Substitutions in a minibinder against a Chloroflexota transcriptional repressor

The starting design is a 94-residue minibinder that lays its second and third helices against a transcriptional repressor from Chloroflexota. Every structure here, and every gain, loss or neutral effect, is a computational estimate rather than a measurement.

Target: MAKKQLTELLRQEGLSITSPRLNVLAVLDESEGPLSVENIVERSTIQIPLSTVYRVVADLLDARIVSTFSSPDKKLLVELTRSTSGHHHHLYCQSCEKVFDIDLDTKIERLIENVIKDVSDSHGMRVYDHSFEIYGTCDRGGHHLKSGQD

Starting design: NKKKKKKKKLKEMVRAIFQEVMQIEARAQGKGGGISKNTRQFIELHENAFLEAIDKGNKELFEELIELALEQLPLSPSDKKKLRKKLEKVAKLL

A model of the two together, with the target as the first chain:
Amino acid sequence: MAKKQLTELLRQEGLSITSPRLNVLAVLDESEGPLSVENIVERSTIQIPLSTVYRVVADLLDARIVSTFSSPDKKLLVELTRSTSGHHHHLYCQSCEKVFDIDLDTKIERLIENVIKDVSDSHGMRVYDHSFEIYGTCDRGGHHLKSGQD
Amino acid sequence: NKKKKKKKKLKEMVRAIFQEVMQIEARAQGKGGGISKNTRQFIELHENAFLEAIDKGNKELFEELIELALEQLPLSPSDKKKLRKKLEKVAKLL
């Protein structure tokens, strides 16, 4: 996204336009997938204290501009929220440690909703969330990646 | 070894604290409803911040994160007071 579009995201949600907020949004926008807070700091073009990055991410999460996920190794990852589905699933490459966003076909999403309903009924639980995560390795040792630096 | 065991213990203390925060919020949102995805993610973000500070052995960061969590988490003044005491106990052990 252009800088003008990132500024408008902040304005629409009533957030002041600050250099740390724009930098965090730009880093997330340029990434091929979700990033840890440490990755955001590493990729930042300005020097931002780690506690400030957590504050920015918290504000963006509260505004629903970003979403967070836990990786299998309990690492918290951050990504820009998509406007259309609200359900994003992840593909993890354990060779190169890259994470990719994937979308499931609408028919598959509906089948998952039916499974959730059945599990909810059979266990007497209200189910309010789920995640679908795929794990693999690449044969070439990392897709010859620049770690999403591009 | 000794440092790895200490960090593991401190992380378990933080996880227990934030499990309690999660339960408080689930009760506040009504029985059987649980908590919203956004609220859960918000609580998990704060928990993760403390776990990272423990991994880095960074007491100053941990103490900054206490103030951030008390500012942002949607807890009663009484629950915030309890949360502060529990997190400060962990910070003293860092």

The binder mainly covers the target helix running from Leu50 to Asp62, with polar contacts around a largely hydrophobic center. Each trial is built on, and compared with, the current lead, initially this design.

Trial 1 is I35R+K56L. Binder loop residue Ile35 grazes target Tyr128, while Lys56, on helix 2, forms a salt bridge with target Glu38 and touches Leu50. Introducing the pair is predicted to leave binding about the same, so the lead stays. Arg35 finds no lasting partner and Leu56 only brushes target Leu50. New packing by binder Phe42, Leu45 and Glu52 may offset the lost bridge.

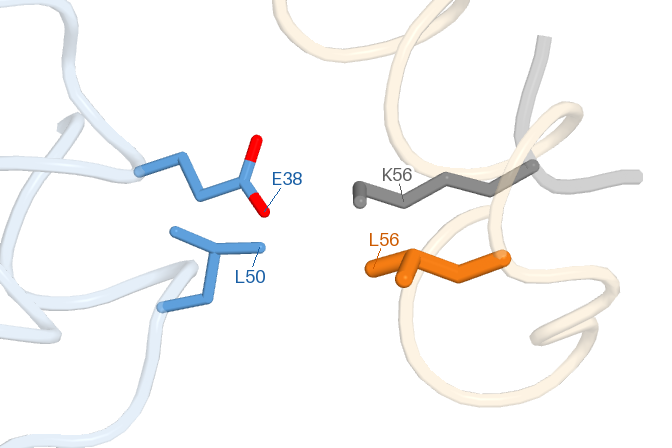
K56L beside target Glu38 and Leu50, with the old side chain gray, the new one orange and target residues blue. In every panel, a dashed line is a polar contact in that particular model; only those that persist from model to model count as bonds in the text.

Trial 2 is Q41A+N48Q, on helix 2. Gln41 touches target Leu61 and Thr68, hydrogen-bonding to the latter's backbone; Asn48 hydrogen-bonds to target Tyr54 and touches Leu76. I'd call this a predicted loser for binding. Both bonds disappear, as does binder Asn38's bond to the target backbone. Alanine has no side-chain donor, and glutamine may be too long at 48.

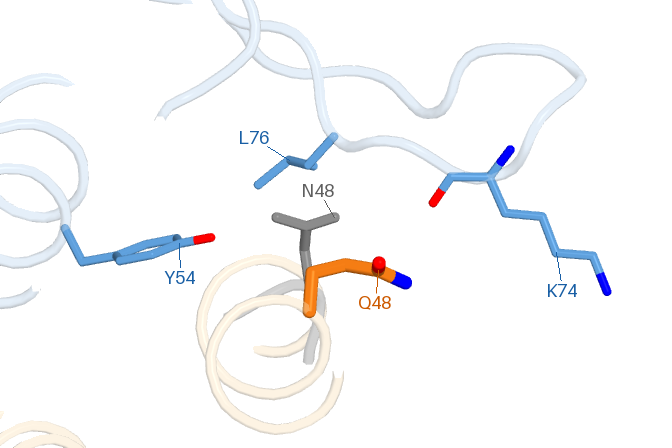
N48Q with target Tyr54, Lys74 and Leu76.

Trial 3 is R40N+E64I. Binder Arg40 has no lasting target contact; Glu64, on helix 3, hydrogen-bonds to target Ser51. The computed verdict is strongly destabilizing for binding. No reliable bound arrangement emerges. Isoleucine cannot accept the serine's hydrogen bond, though asparagine might also weaken helix 2.

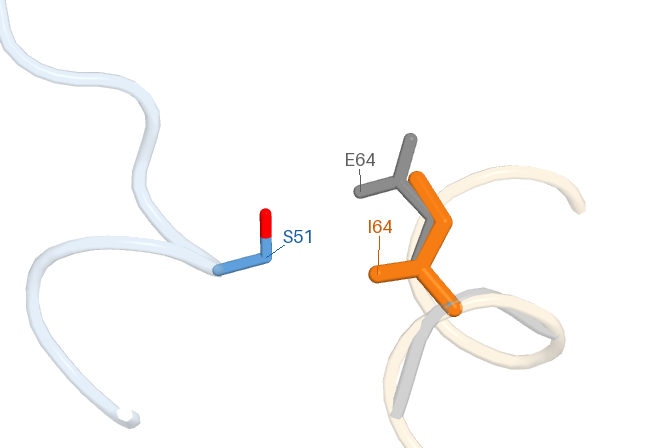
E64I overlaid on the lead's pose, near target Ser51.

Trial 4 is N48M+L68Y. Asn48 bonds to target Tyr54, and Leu68, on helix 3, rests against target Tyr54 and Arg55. Introducing these is expected to lower binding sharply. Met48 meets target Lys75 and Leu76, and Tyr68 meets target Ser51 and Arg55. Both positions let go of Tyr54, a plausible cause.

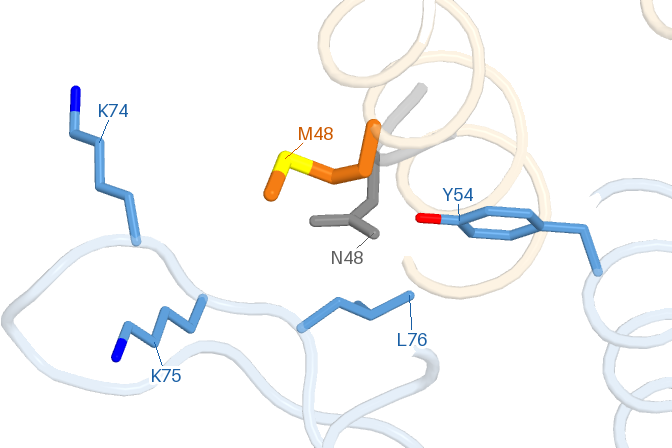
N48M with target Tyr54, Lys74, Lys75 and Leu76.

Trial 5 is N38I+L68K. Asn38, on helix 2, bonds to the backbone of target Leu61 and touches Arg64; Leu68 covers target Tyr54 and Arg55. I'd expect a heavy loss of binding. The binder cannot be placed with confidence. Isoleucine lacks the bonding amide, and lysine may repel target Arg55.

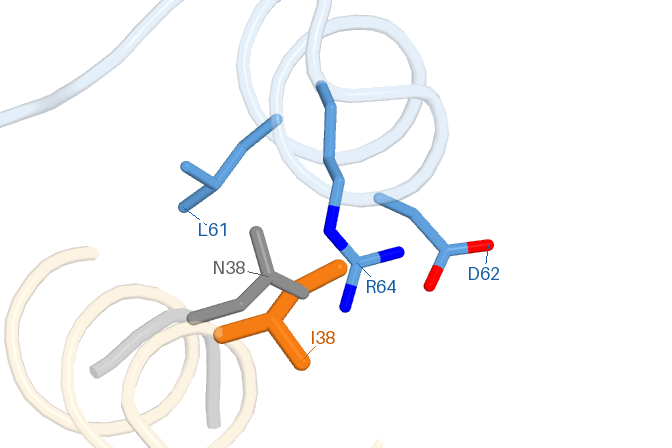
N38I overlaid on the lead's pose, near target Leu61, Asp62 and Arg64.

Trial 6 is G32P+A49L. Gly32 lies in a binder loop without a steady partner; Ala49, on helix 2, sits against target Tyr54. The modelled effect on binding is severely destabilizing. The complex becomes uncertain, perhaps because leucine crowds the tyrosine, although proline's effect is not separated.

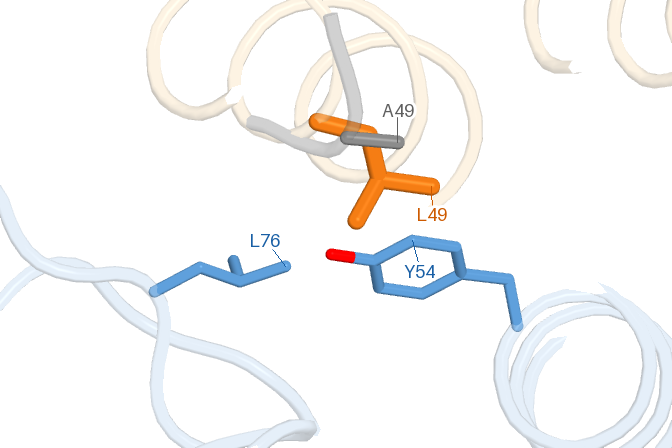
A49L with target Tyr54 and Leu76.

Trial 7 is Q41I+N48F, replacing the binder amides that bond to target Thr68 and Tyr54. Introducing both is predicted to lower binding greatly. Ile41 keeps only target Leu61, Phe48 lies against target Ser70 and Leu76, and binder Asn38 loses its contacts. The added hydrophobic surface apparently cannot replace the hydrogen bonds.

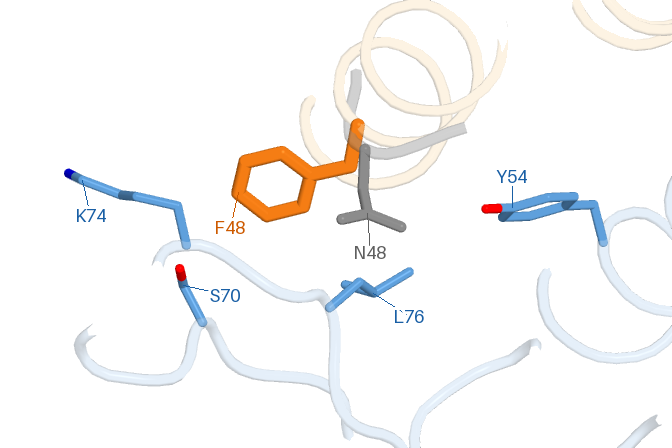
N48F with target Tyr54, Ser70, Lys74 and Leu76.

Trial 8 is I35P+E71K. Ile35 skims target Tyr128, and Glu71, on helix 3, pairs with target Arg55. I'd call this a loser for predicted binding. Neither new residue holds a contact, and binder Leu61 and Leu68 lose some packing. Reversing the charge beside the arginine is a likely contributor.

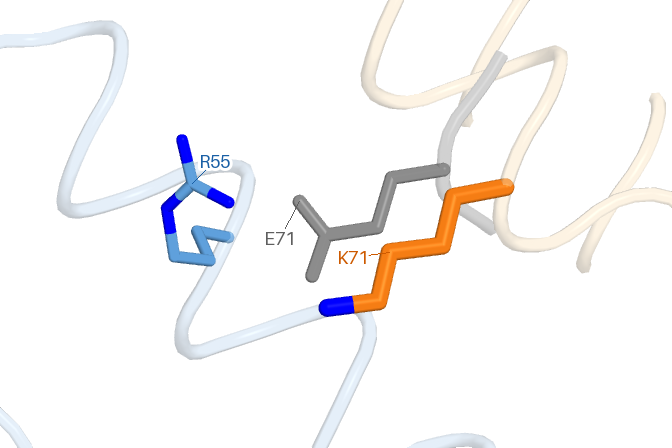
E71K with target Arg55.

Trial 9 is E52L+L61H. Glu52, on helix 2, sits near the like-charged target Glu38; binder Leu61, on helix 3, touches target Leu50 and Ser51. The computed verdict is strongly destabilizing for binding. Leu52 packs against target Glu38, Leu50 and Tyr54, and His61 keeps the old partners, so contacts do not explain the drop.

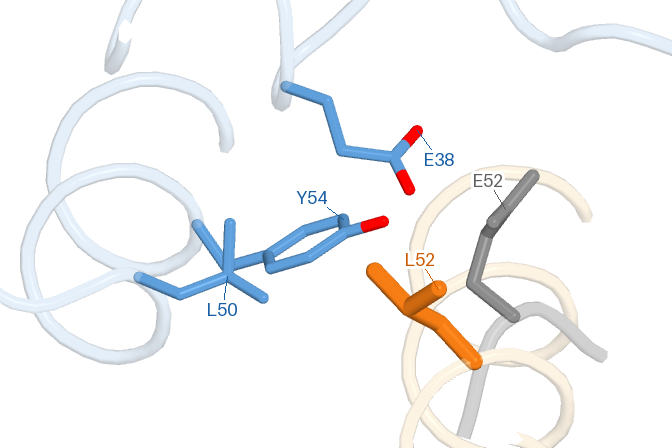
E52L with target Glu38, Leu50 and Tyr54.

Trial 10 is Q41R+L45V. Gln41 touches target Leu61 and Thr68; Leu45, a turn along helix 2, nestles among target Tyr54, Val57 and Ala58. Introducing them is expected to lower binding. Arg41 keeps the backbone bond but not the packing, Val45 trades target Tyr54 for Leu76, and binder Asn38 and Asn48 lose their hydrogen bonds. Valine may be too short here.

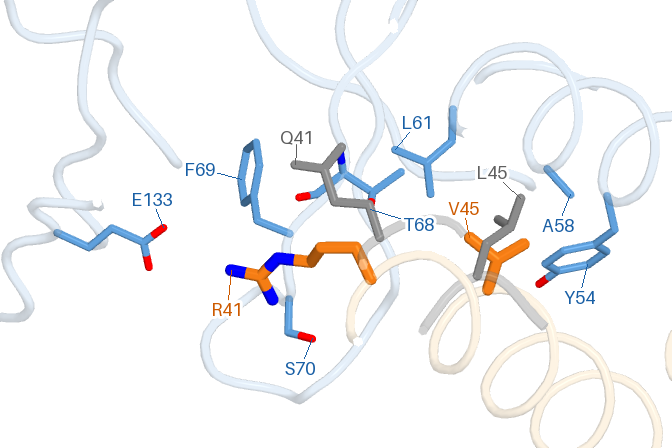
Q41R+L45V with target Tyr54, Ala58, Leu61 and Thr68.

Trial 11 is L45H+K56E. Leu45 occupies the target's hydrophobic patch, and Lys56 pairs with target Glu38. I'd call this a big loser for modelled binding. No dependable pose results. Histidine probably brings unwelcome polarity to the patch, and glutamate would face a like charge.

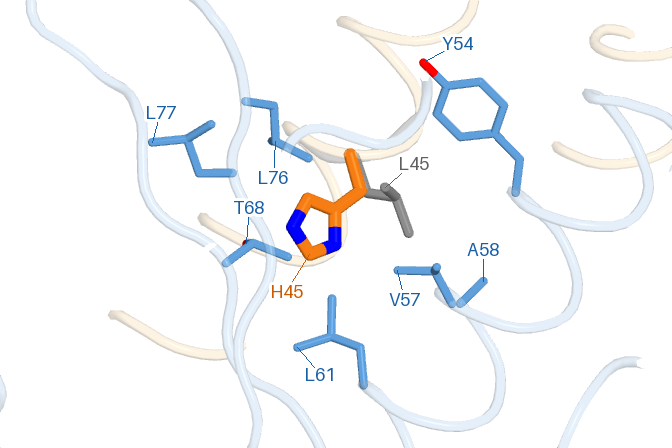
L45H overlaid on the lead's pose, near target Tyr54, Val57, Ala58 and Leu61.

Trial 12 is G32P+Q72E. Binder Gly32 has no regular partner; Gln72, on helix 3, hydrogen-bonds to target Asp59. The predicted verdict is destabilizing for binding. Pro32 stays unengaged, while Glu72 gains a salt bridge with target Arg55 but sits near Asp59. Repulsion may outweigh the bridge, or proline may strain the loop.

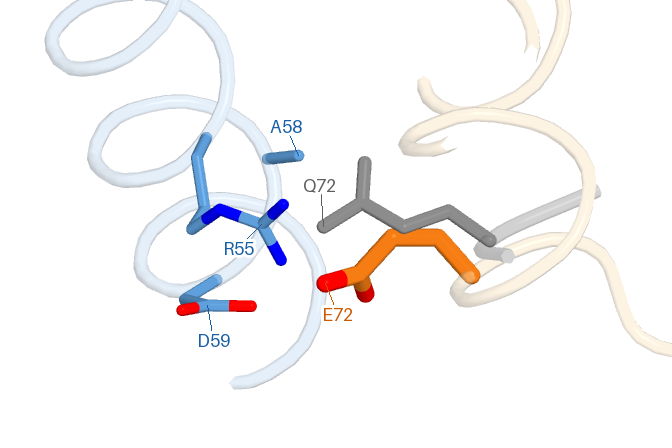
Q72E with target Arg55, Ala58 and Asp59.

Trial 13 is Q41M+L65F. Gln41 contacts target Leu61 and Thr68, and Leu65, on helix 3, touches target Tyr54. Introducing the pair is predicted to raise binding, and it becomes the current lead. Met41 spans target Leu61, Ser67 and Thr68, while Phe65 covers target Ser51 and Tyr54. Broader packing seems to outweigh the backbone bonds lost from binder positions 38 and 41, though neither substitution is tested alone.

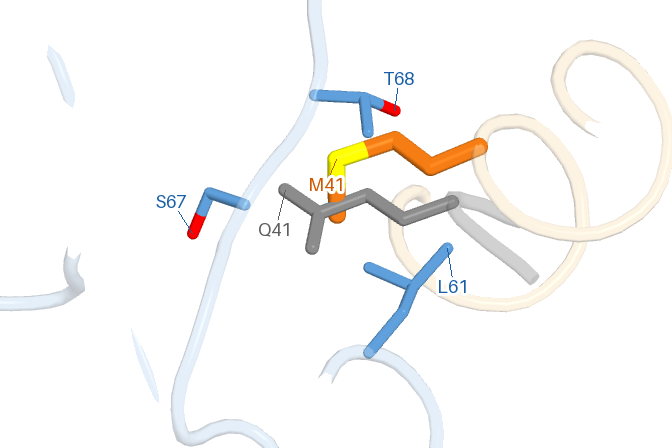
Q41M with target Leu61, Ser67 and Thr68.

Trial 14 is Q19K+N58D. Binder Gln19, on helix 1, and Asn58, in a loop, make no persistent target contact. I'd call this neutral for predicted binding, and it is not carried forward. The replacements also stay off the target, which probably explains it, although binder Lys56 slips off target Leu50.

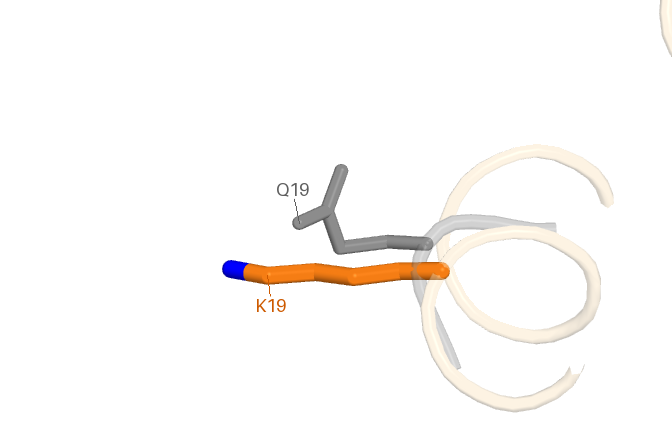
Q19K, with no target residue near enough to draw.

Trial 15 is N48Q+E52K. Asn48 bonds to target Tyr54; in the current lead binder Glu52 does too, while touching target Glu38 and Leu50. The computed verdict is strongly destabilizing for binding. Lys52 forms a salt bridge with target Glu38, and Gln48 retains only target Leu76. Losing both bonds to the tyrosine may cost more than the bridge returns.

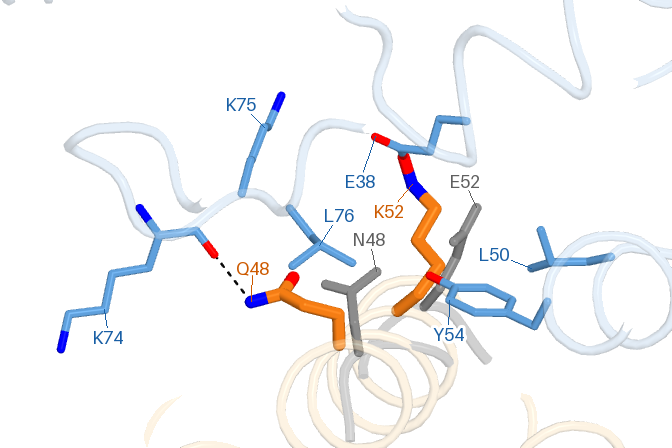
N48Q+E52K with target Glu38, Leu50, Tyr54 and Leu76.

Trial 16 is F42M+L45K. Phe42, on helix 2, lies over target Ala58 and Leu61; Leu45 now touches both, plus target Tyr54 and Val57. Introducing these is expected to cut binding drastically. The binder finds no convincing placement, plausibly because lysine would bury a charge among hydrophobic groups.

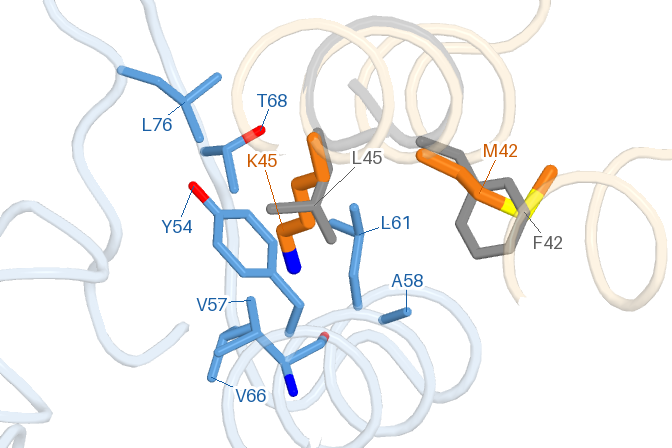
F42M+L45K overlaid on the lead's pose, near target Tyr54, Val57, Ala58 and Leu61.

Trial 17 is F42M+E52Q. Phe42 covers target Ala58 and Leu61, and Glu52 bonds to target Tyr54 while pressing against Glu38 and Leu50. I'd call this a predicted winner for binding, and it becomes the current lead. Met42 adds target Asp62, Gln52 only grazes target Glu38 and Tyr54, and binder Asn38 regains its backbone bond. Relieved repulsion and methionine's flexibility may both help. The result also points to Lys45 as the main problem in trial 16.

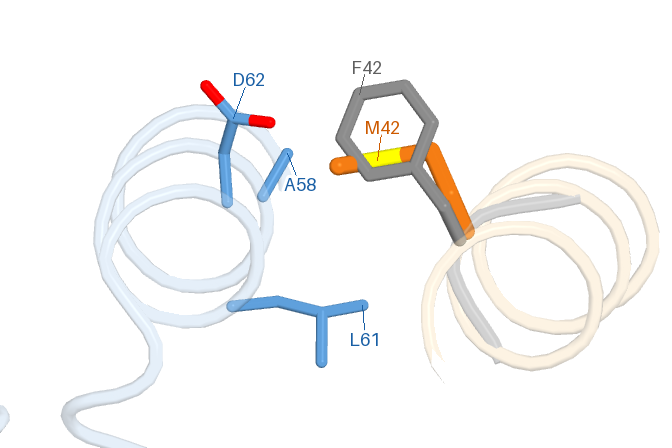
F42M with target Ala58, Leu61 and Asp62.

The best design overall is this lead, Q41M+F42M+E52Q+L65F, which is predicted to bind better than the start and has a confidently modelled interface.

Final design: NKKKKKKKKLKEMVRAIFQEVMQIEARAQGKGGGISKNTRMMIELHENAFLQAIDKGNKELFEEFIELALEQLPLSPSDKKKLRKKLEKVAKLL

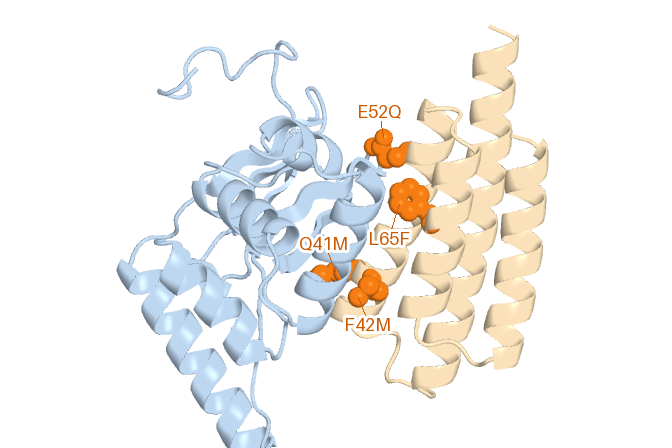
The final complex, with the target pale blue, the binder pale orange and the substituted side chains as orange spheres.

The predictions favor a binder that surrounds target Tyr54 with leucine at 45 and 68, a small alanine at 49, phenylalanine at 65 and a hydrogen-bonding asparagine at 48. Methionines at binder 41 and 42 extend the nonpolar cover over target Leu61. Around the rim, they favor binder Asn38, Glu64 and Gln72 for hydrogen bonds, Glu71 opposite target Arg55, and a neutral amide at 52 near target Glu38. Binder Lys56's salt bridge appears dispensable.

They disfavor polar or shorter side chains at binder 45, larger ones at 48 or 49, and like charges facing target Glu38, Arg55 or Asp59. Because the substitutions all come in pairs, each single-position preference remains an inference.